Researcher: The target is a DUF4178 domain-containing protein from Pseudomonas.

Target sequence: MNISRSEKGWPVIDRGDVPPVSGRLNGILKVQDEEAIPVTATGLYFYWIKDPPYFFLLVEDNRIEMELTLRGEELKEGEKYVIDMKNPSDVEATLLWKGSAGQSESDKVGELYVRFITPEGDFERIEGNFSFEYTEMGVGFERKVEFSCQNFSFKVPK

Starting nanobody, numbered sequentially: QVQLQESGGGLVQPGGSLRLSCAASGSISRLYKMGWYRQAPGKQREPVAISLSEDDAQYAEPVKGRFTISRDNAQNKVYLQMNSLKPEDTAVYYCWLPNVLQPGDSWGQGTQVTVSS

Predicted structure:
């Protein structure tokens, strides 16, 4: 039996457990010196729990068969979070898309900024930006991958 | 959790053929990459064949022209056709699948391939 488990004790997420949310996320995916690939979310999914605190954001762009996740402990208005794999408080990022070619990857390193969390009736609107980079490695090659999102905005139930 | 189930290993004479299969189930991403690694006694696990997309694959140099990877995206399965087997191909073969829904890659239990005269 092969079981994937979170090294930080975070829950193992079933895809069916991550509810869809409404909103927008646009980004840029850049591989080494190649022409940048615009990303527009075709699906946004958000999940959180209070005890222990945990959030999981899943972003899809079906045009390039992309899945991107951010996961971490807590989101607070006005806060910046390190994206890395070094500390319990780090936000973890993952990324796969049609063009992913490597057999291994360095850790994804960057930053998430939660600019606003604004009440909207039975929802809260979360807005911010993030970026990260990593090295993708395969047989006979290494290449830098960068993802940046200058602005995201989506609504989550209170 | 992602679960990977391999089958198709066994004992075969040099020059023979085997076909490995792997099925993925559970909480998986869309199947963008799936493949095979192997580990011979006393060696580190190494990549054998990786399906990168519907039409694209990478192969380790010692297996090029002899092994062919294929996949069934609808059933989340990957296959490895191994022809012209050599004693050097003797190893435990592991199915591999990266997954964004869970930290770390997923690995099967492994299936033994033994090529012996």

Modeller: All structures and binding effects here are computed, not measured.

Researcher: The first trial is Ser27Tyr + Trp96Gln, in the binder's CDR1 and CDR3. Is it expected to keep, gain or lose binding?

Modeller: The starting design, our template, has no reliable placement on the target, so its contacts are unknown. The variant likely loses binding and is just as hard to place.

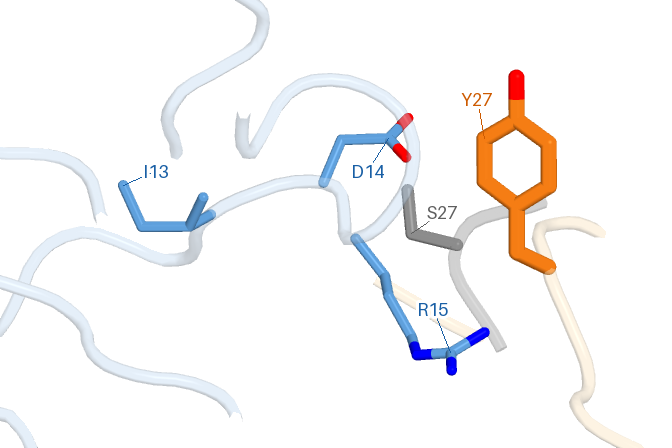
Ser27Tyr near target Ile13, Asp14 and Arg15, with the old side chain gray, the new one orange and target residues blue. These views use one predicted model apiece and draw its polar contacts as dashes; the text counts only contacts that most of the models share.

Researcher: Would Tyr32Met + Lys33Gln in CDR1, with Leu101Ser in CDR3, raise or lower predicted binding?

Modeller: Lower it, most likely. No dependable binding mode emerges to explain why.

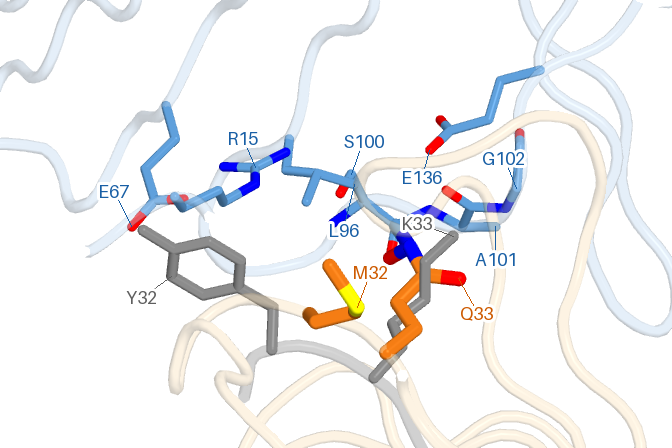
Lys33Gln and Tyr32Met, with target Glu67, Leu96 and Ser100.

Researcher: What does Ile28Leu + Pro103Leu, in CDR1 and CDR3, do?

Modeller: It weakens predicted binding, and the placement stays uncertain.

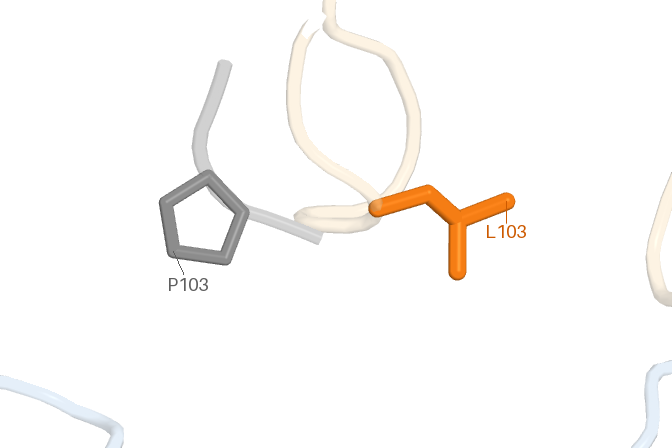
Pro103Leu, with the old binder overlaid on the new pose and no target residue close enough to draw.

Researcher: Does Tyr32Ile + Lys33Leu, with Gln58Leu in CDR2, weaken or strengthen the modelled grip?

Modeller: Weakens it. The more hydrophobic loops find no definite site.

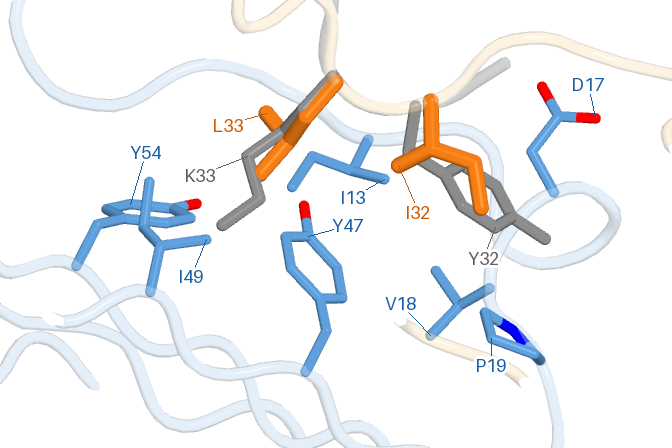
Lys33Leu and Tyr32Ile near target Ile13, Tyr47 and Ile49, with the old binder overlaid on the new pose.

Researcher: Evaluate Ser29His in CDR1 with Val100Phe + Gly104Glu in CDR3: better, worse or equivalent?

Modeller: A worse binder, by prediction. All the side chains grow, but no trustworthy contacts appear.

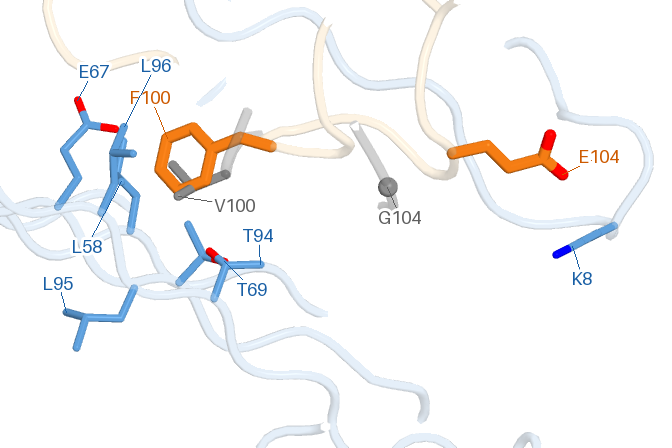
Val100Phe and Gly104Glu, with target Glu67, Thr69 and Thr94.

Researcher: How does binding shift, if at all, with Ser27Tyr + Val100Met + Leu101Asp?

Modeller: It is predicted to shift downward, with the interface still unresolved.

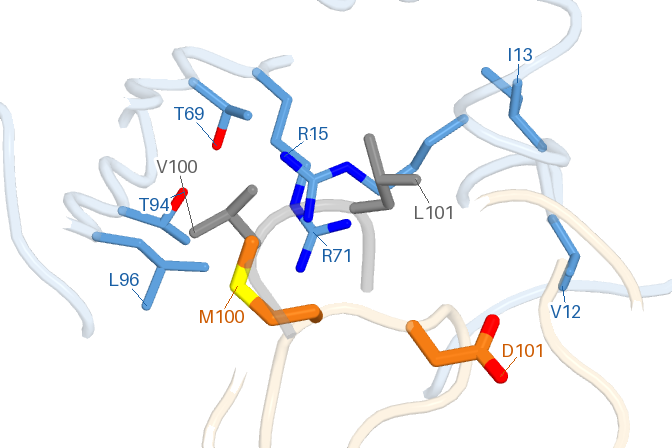
Val100Met and Leu101Asp, with target Arg15, Thr69 and Arg71.

Researcher: Should Ser27Phe + Ser106Asp, at the start of CDR1 and the end of CDR3, keep, gain or lose binding?

Modeller: It is likely to lose binding. Without a credible complex, neither substitution can be singled out.

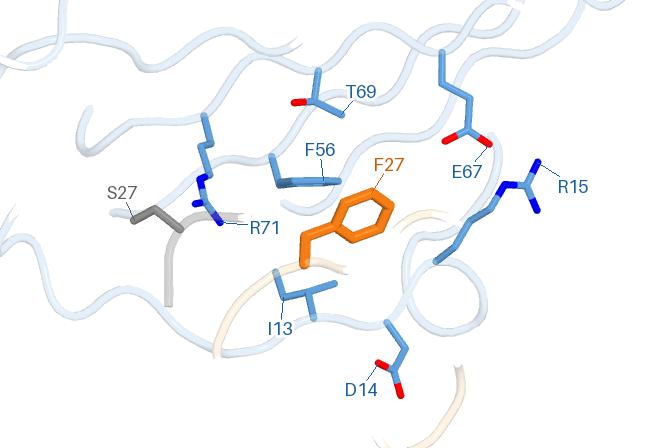
Ser27Phe near target Ile13, Asp14 and Arg15, with the old binder overlaid on the new pose.

Researcher: Would Ile50Thr in CDR2, with Trp96Phe + Pro103Arg in CDR3, raise or lower expected binding?

Modeller: Lower it, most likely, again with no settled position.

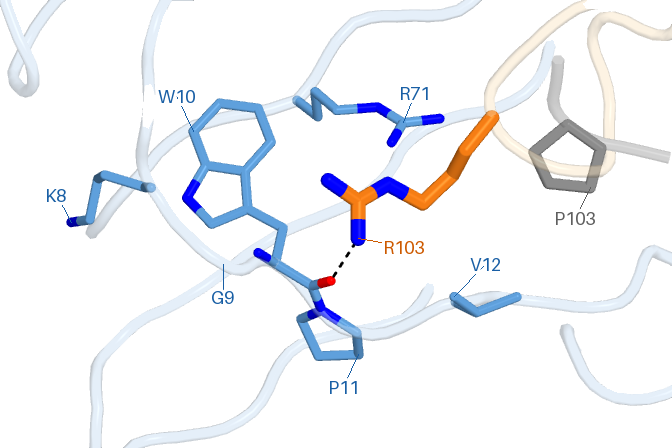
Pro103Arg near target Lys8, Trp10 and Arg71, with the old binder overlaid on the new pose.

Researcher: What does Ser27Arg + Tyr32Asp do?

Modeller: It weakens computed binding. These opposite charges in CDR1 leave the docking undecided.

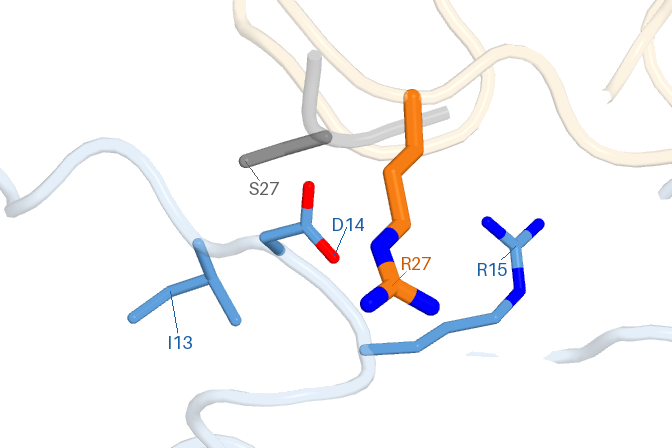
Ser27Arg, with target Ile13, Asp14 and Arg15.

Researcher: Does Lys33Arg in CDR1, with Pro98Lys in CDR3, weaken or strengthen the grip?

Modeller: Neither old residue has known contacts. The predicted grip strengthens greatly, a well-defined complex appears, and this becomes the template. Arg33 hydrogen-bonds to the backbone of target Trp97, Lys98 and Ser100, and rests against Ser100. The binder's Lys98 lies on target Leu96 and hydrogen-bonds to Ser104 and the Leu95 backbone.

Arginine's branched tip can bridge neighbouring carbonyls, while replacing proline frees a backbone NH and may let CDR3 lie along the target's strand. Either could explain the gain.

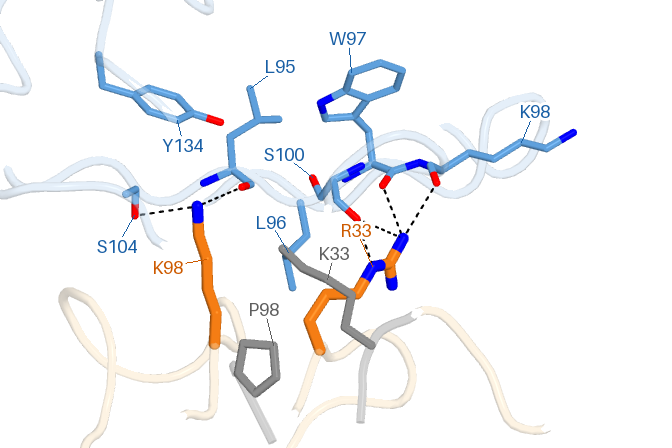
Lys33Arg and Pro98Lys, with target Leu95 to Lys98, Ser100 and Ser104.

Researcher: Evaluate Ser27Gln + Leu101Lys. What do the old residues touch?

Modeller: Ser27 hydrogen-bonds to the backbone of target Ile13. Leu101 leans on target Arg15, and its backbone bonds to Arg71. The variant is predicted to be a much worse binder. Both new side chains contact target Asp14, and the Arg71 bond survives, but binder Ser29 loses its bond to target Glu67. A positive lysine may be unwelcome near those arginines, though glutamine could share the blame.

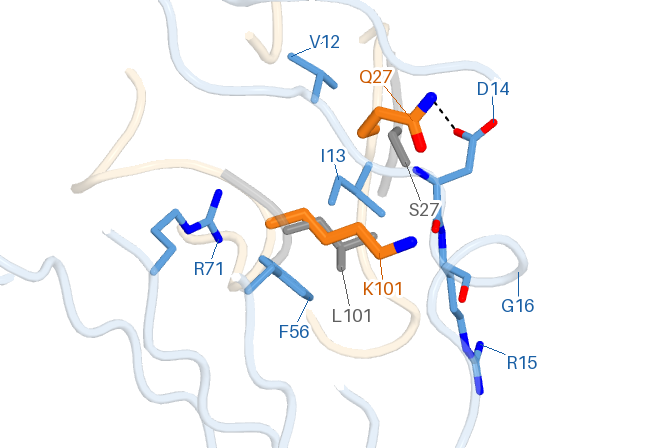
Leu101Lys and Ser27Gln, with target Asp14, Arg15 and Arg71.

Researcher: How does binding shift with Arg33Asp + Ile50Phe + Lys98Tyr?

Modeller: Arg33 and binder Lys98 hold the target stretch around Leu96, while Ile50 touches target Ala101 and Val139. Predicted binding shifts sharply downward, and the defined complex disappears. Aspartate cannot donate arginine's hydrogen bonds to carbonyls, a plausible cause, but the new rings may also fit poorly.

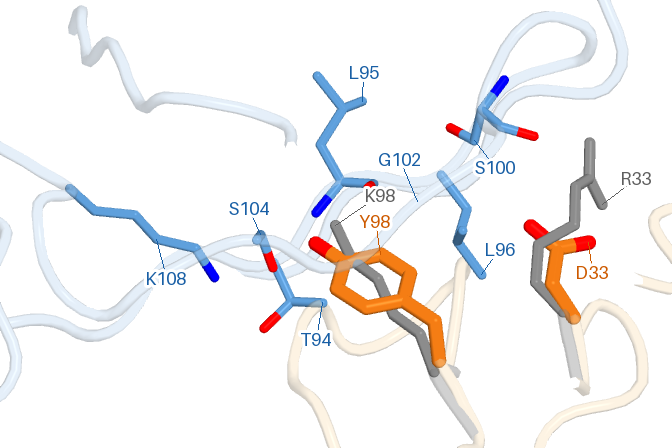
Lys98Tyr and Arg33Asp near target Leu96, Ser100 and Ser104, with the variant overlaid on the earlier pose.

Researcher: Is Ser27Gly + Ser29Gly + Ile50Tyr expected to keep, gain or lose binding?

Modeller: The serines bond to target Ile13 and Glu67, and Ile50 meets Ala101 and Val139. It is likely to lose binding. The glycines give up those bonds, although binder Arg30 gains a salt bridge to Glu67. Tyr50 adds contact with target Gly102, but binder Tyr37, Pro47 and Asp105 lose their links to target Met137, Gly138 and Ser104, respectively. The ring may displace that side of the interface, or the glycines may loosen CDR1.

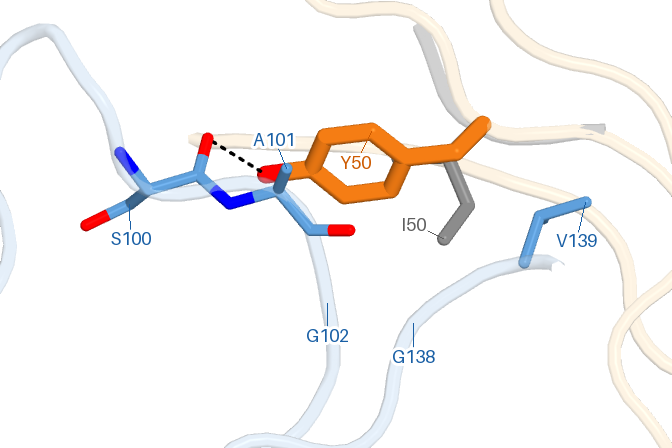
Ile50Tyr, with target Ala101, Gly102 and Val139.

Researcher: Would Ile28Leu + Lys98Leu + Asn99Ser raise or lower predicted binding?

Modeller: Ile28 has no lasting contact, and Asn99 grazes target Thr94 and Leu96. Binder Lys98 lies on Leu96 and bonds to Leu95 and Ser104. The substitutions most likely raise binding, giving the new template.

Leu98 drops those hydrogen bonds but stays on Leu96, while Leu28 and Ser99 only brush target Arg15 and Thr94. Binder Arg33 now also meets Leu96, and the Gly104 backbone bonds to Thr94. Covering a target leucine with an uncharged, hydrophobic partner may help, though no variant isolates that change.

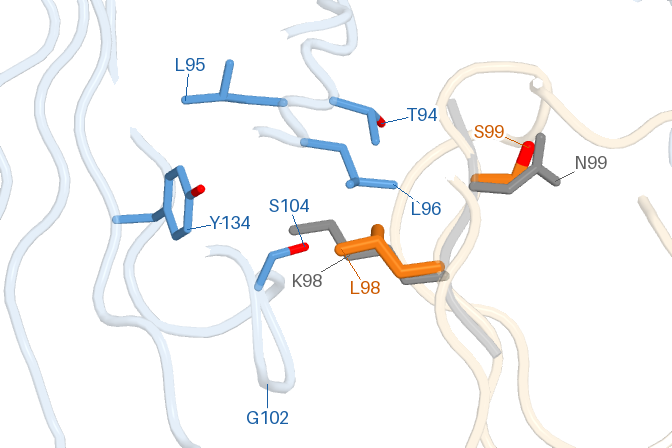
Lys98Leu and Asn99Ser, with target Thr94, Leu96 and Ser104.

Researcher: What does Ser27Thr + Leu28Tyr + Leu101Asn do?

Modeller: Ser27 bonds to target Ile13 and Asp14, and Leu28 skims Arg15. Leu101 sits against Arg15 and Phe56, with its backbone bond to Arg71. Predicted binding holds about steady, and the template stays.

Thr27 keeps the Asp14 bond, Tyr28 makes no persistent contact, and Asn101 touches the target only lightly. Binder Val100 loses its Thr69 bond and Leu95 contact, while Pro103 reaches target Ser6 and Arg33 trades Leu96 for Ser100. The contacts don't clearly explain the tie, but Leu101 appears replaceable.

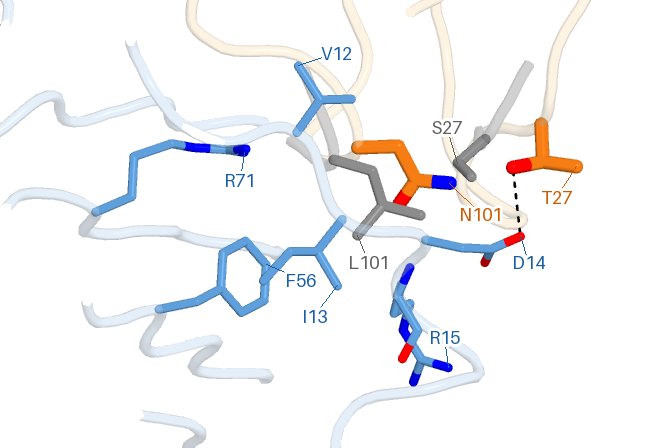
Leu101Asn and Ser27Thr, with target Asp14, Arg15, Phe56 and Arg71.

Researcher: Does Leu98Ile + Val100Ala + Asp105Glu, all in CDR3, weaken or strengthen the grip?

Modeller: Leu98 covers target Leu96. Val100 nestles among Glu67, Thr69, Thr94 and Leu95, with backbone bonds to Thr69 and Arg71. Asp105 lies along target Gln103 to Glu105, bonding to Ser104. The modelled grip weakens greatly.

Ile98 still meets Leu96 and binder Glu105 still bonds to Ser104. Ala100, however, packs only against Glu67 and trades the Arg71 bond for one to Thr94. Binder Arg33 leaves Leu96, and Pro103 and Gly104 lose their links to target Glu92 and Thr94. An underfilled site at position 100 is a reasonable guess, though not separately tested.

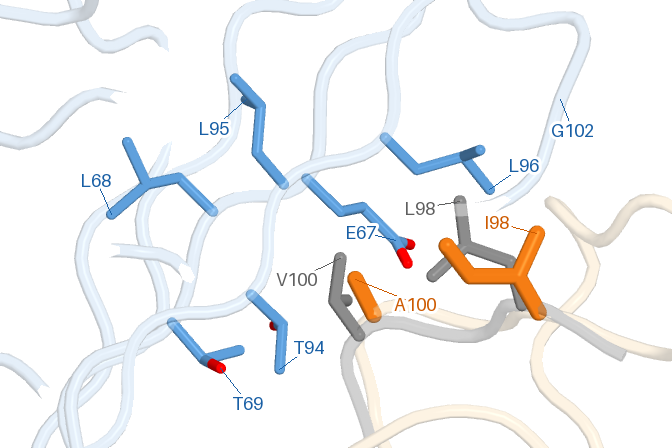
Val100Ala and Leu98Ile, with target Glu67, Thr69, Thr94 and Leu96.

Researcher: Evaluate Arg33Phe + Asp105Ser: better, worse or equivalent?

Modeller: Arg33 touches target Leu96 and bonds to the backbone just beyond it. Asp105 bonds to target Ser104 but sits near the like-charged Glu105. The prediction is a worse binder.

Phe33 lies against Leu96 and Ser100 to Gly102, so the complex survives without arginine. Ser105 only grazes target Gln103, and binder Tyr37 loses its bond to Met137. The lost hydrogen bonds probably outweigh the ring's packing and any relief from repulsion.

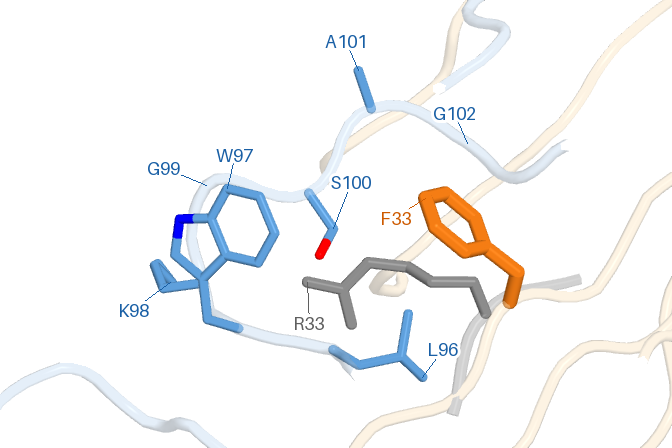
Arg33Phe, with target Leu96 to Gly102.

Researcher: Which design comes out best overall?

Modeller: The one carrying Ile28Leu + Lys33Arg + Pro98Leu + Asn99Ser, predicted to bind far better than the start and with a well-defined interface.

Final sequence: QVQLQESGGGLVQPGGSLRLSCAASGSLSRLYRMGWYRQAPGKQREPVAISLSEDDAQYAEPVKGRFTISRDNAQNKVYLQMNSLKPEDTAVYYCWLLSVLQPGDSWGQGTQVTVSS

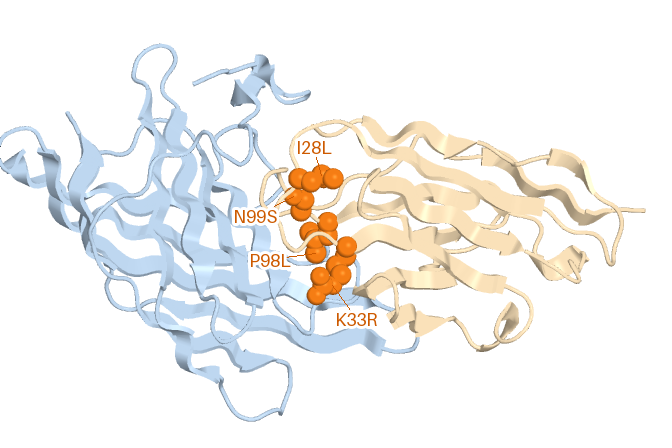
The final complex, with the target pale blue, the binder pale orange and side chains differing from the start as orange spheres.

Researcher: What does this target want from a binder?

Modeller: With the caution that substitutions always came in groups, the predictions favor arginine at binder position 33, bonding to the target's Trp97 to Ser100 backbone, and leucine at 98, covering target Leu96. In CDR3 they also favor valine at 100 to fill the space by target Thr69 and Thr94, backbone bonds to Arg71, Glu92 and Thr94, and aspartate at 105 bonding to target Ser104.

At the edges, they favor small hydroxyl side chains at binder 27 and 29, facing target Asp14 and Glu67, and isoleucine at 50 against Ala101 and Val139. Framework Tyr37 and Pro47 contact target Met137 to Val139, while binder Trp96 and Trp107 contact Gln103. Binder positions 28 and 101 look more tolerant.

The changes to avoid are those found in designs predicted to be weaker: proline at 98, aspartate or phenylalanine at 33, aromatic rings at 50, glycines at 27 and 29, alanine at 100 and lysine at 101.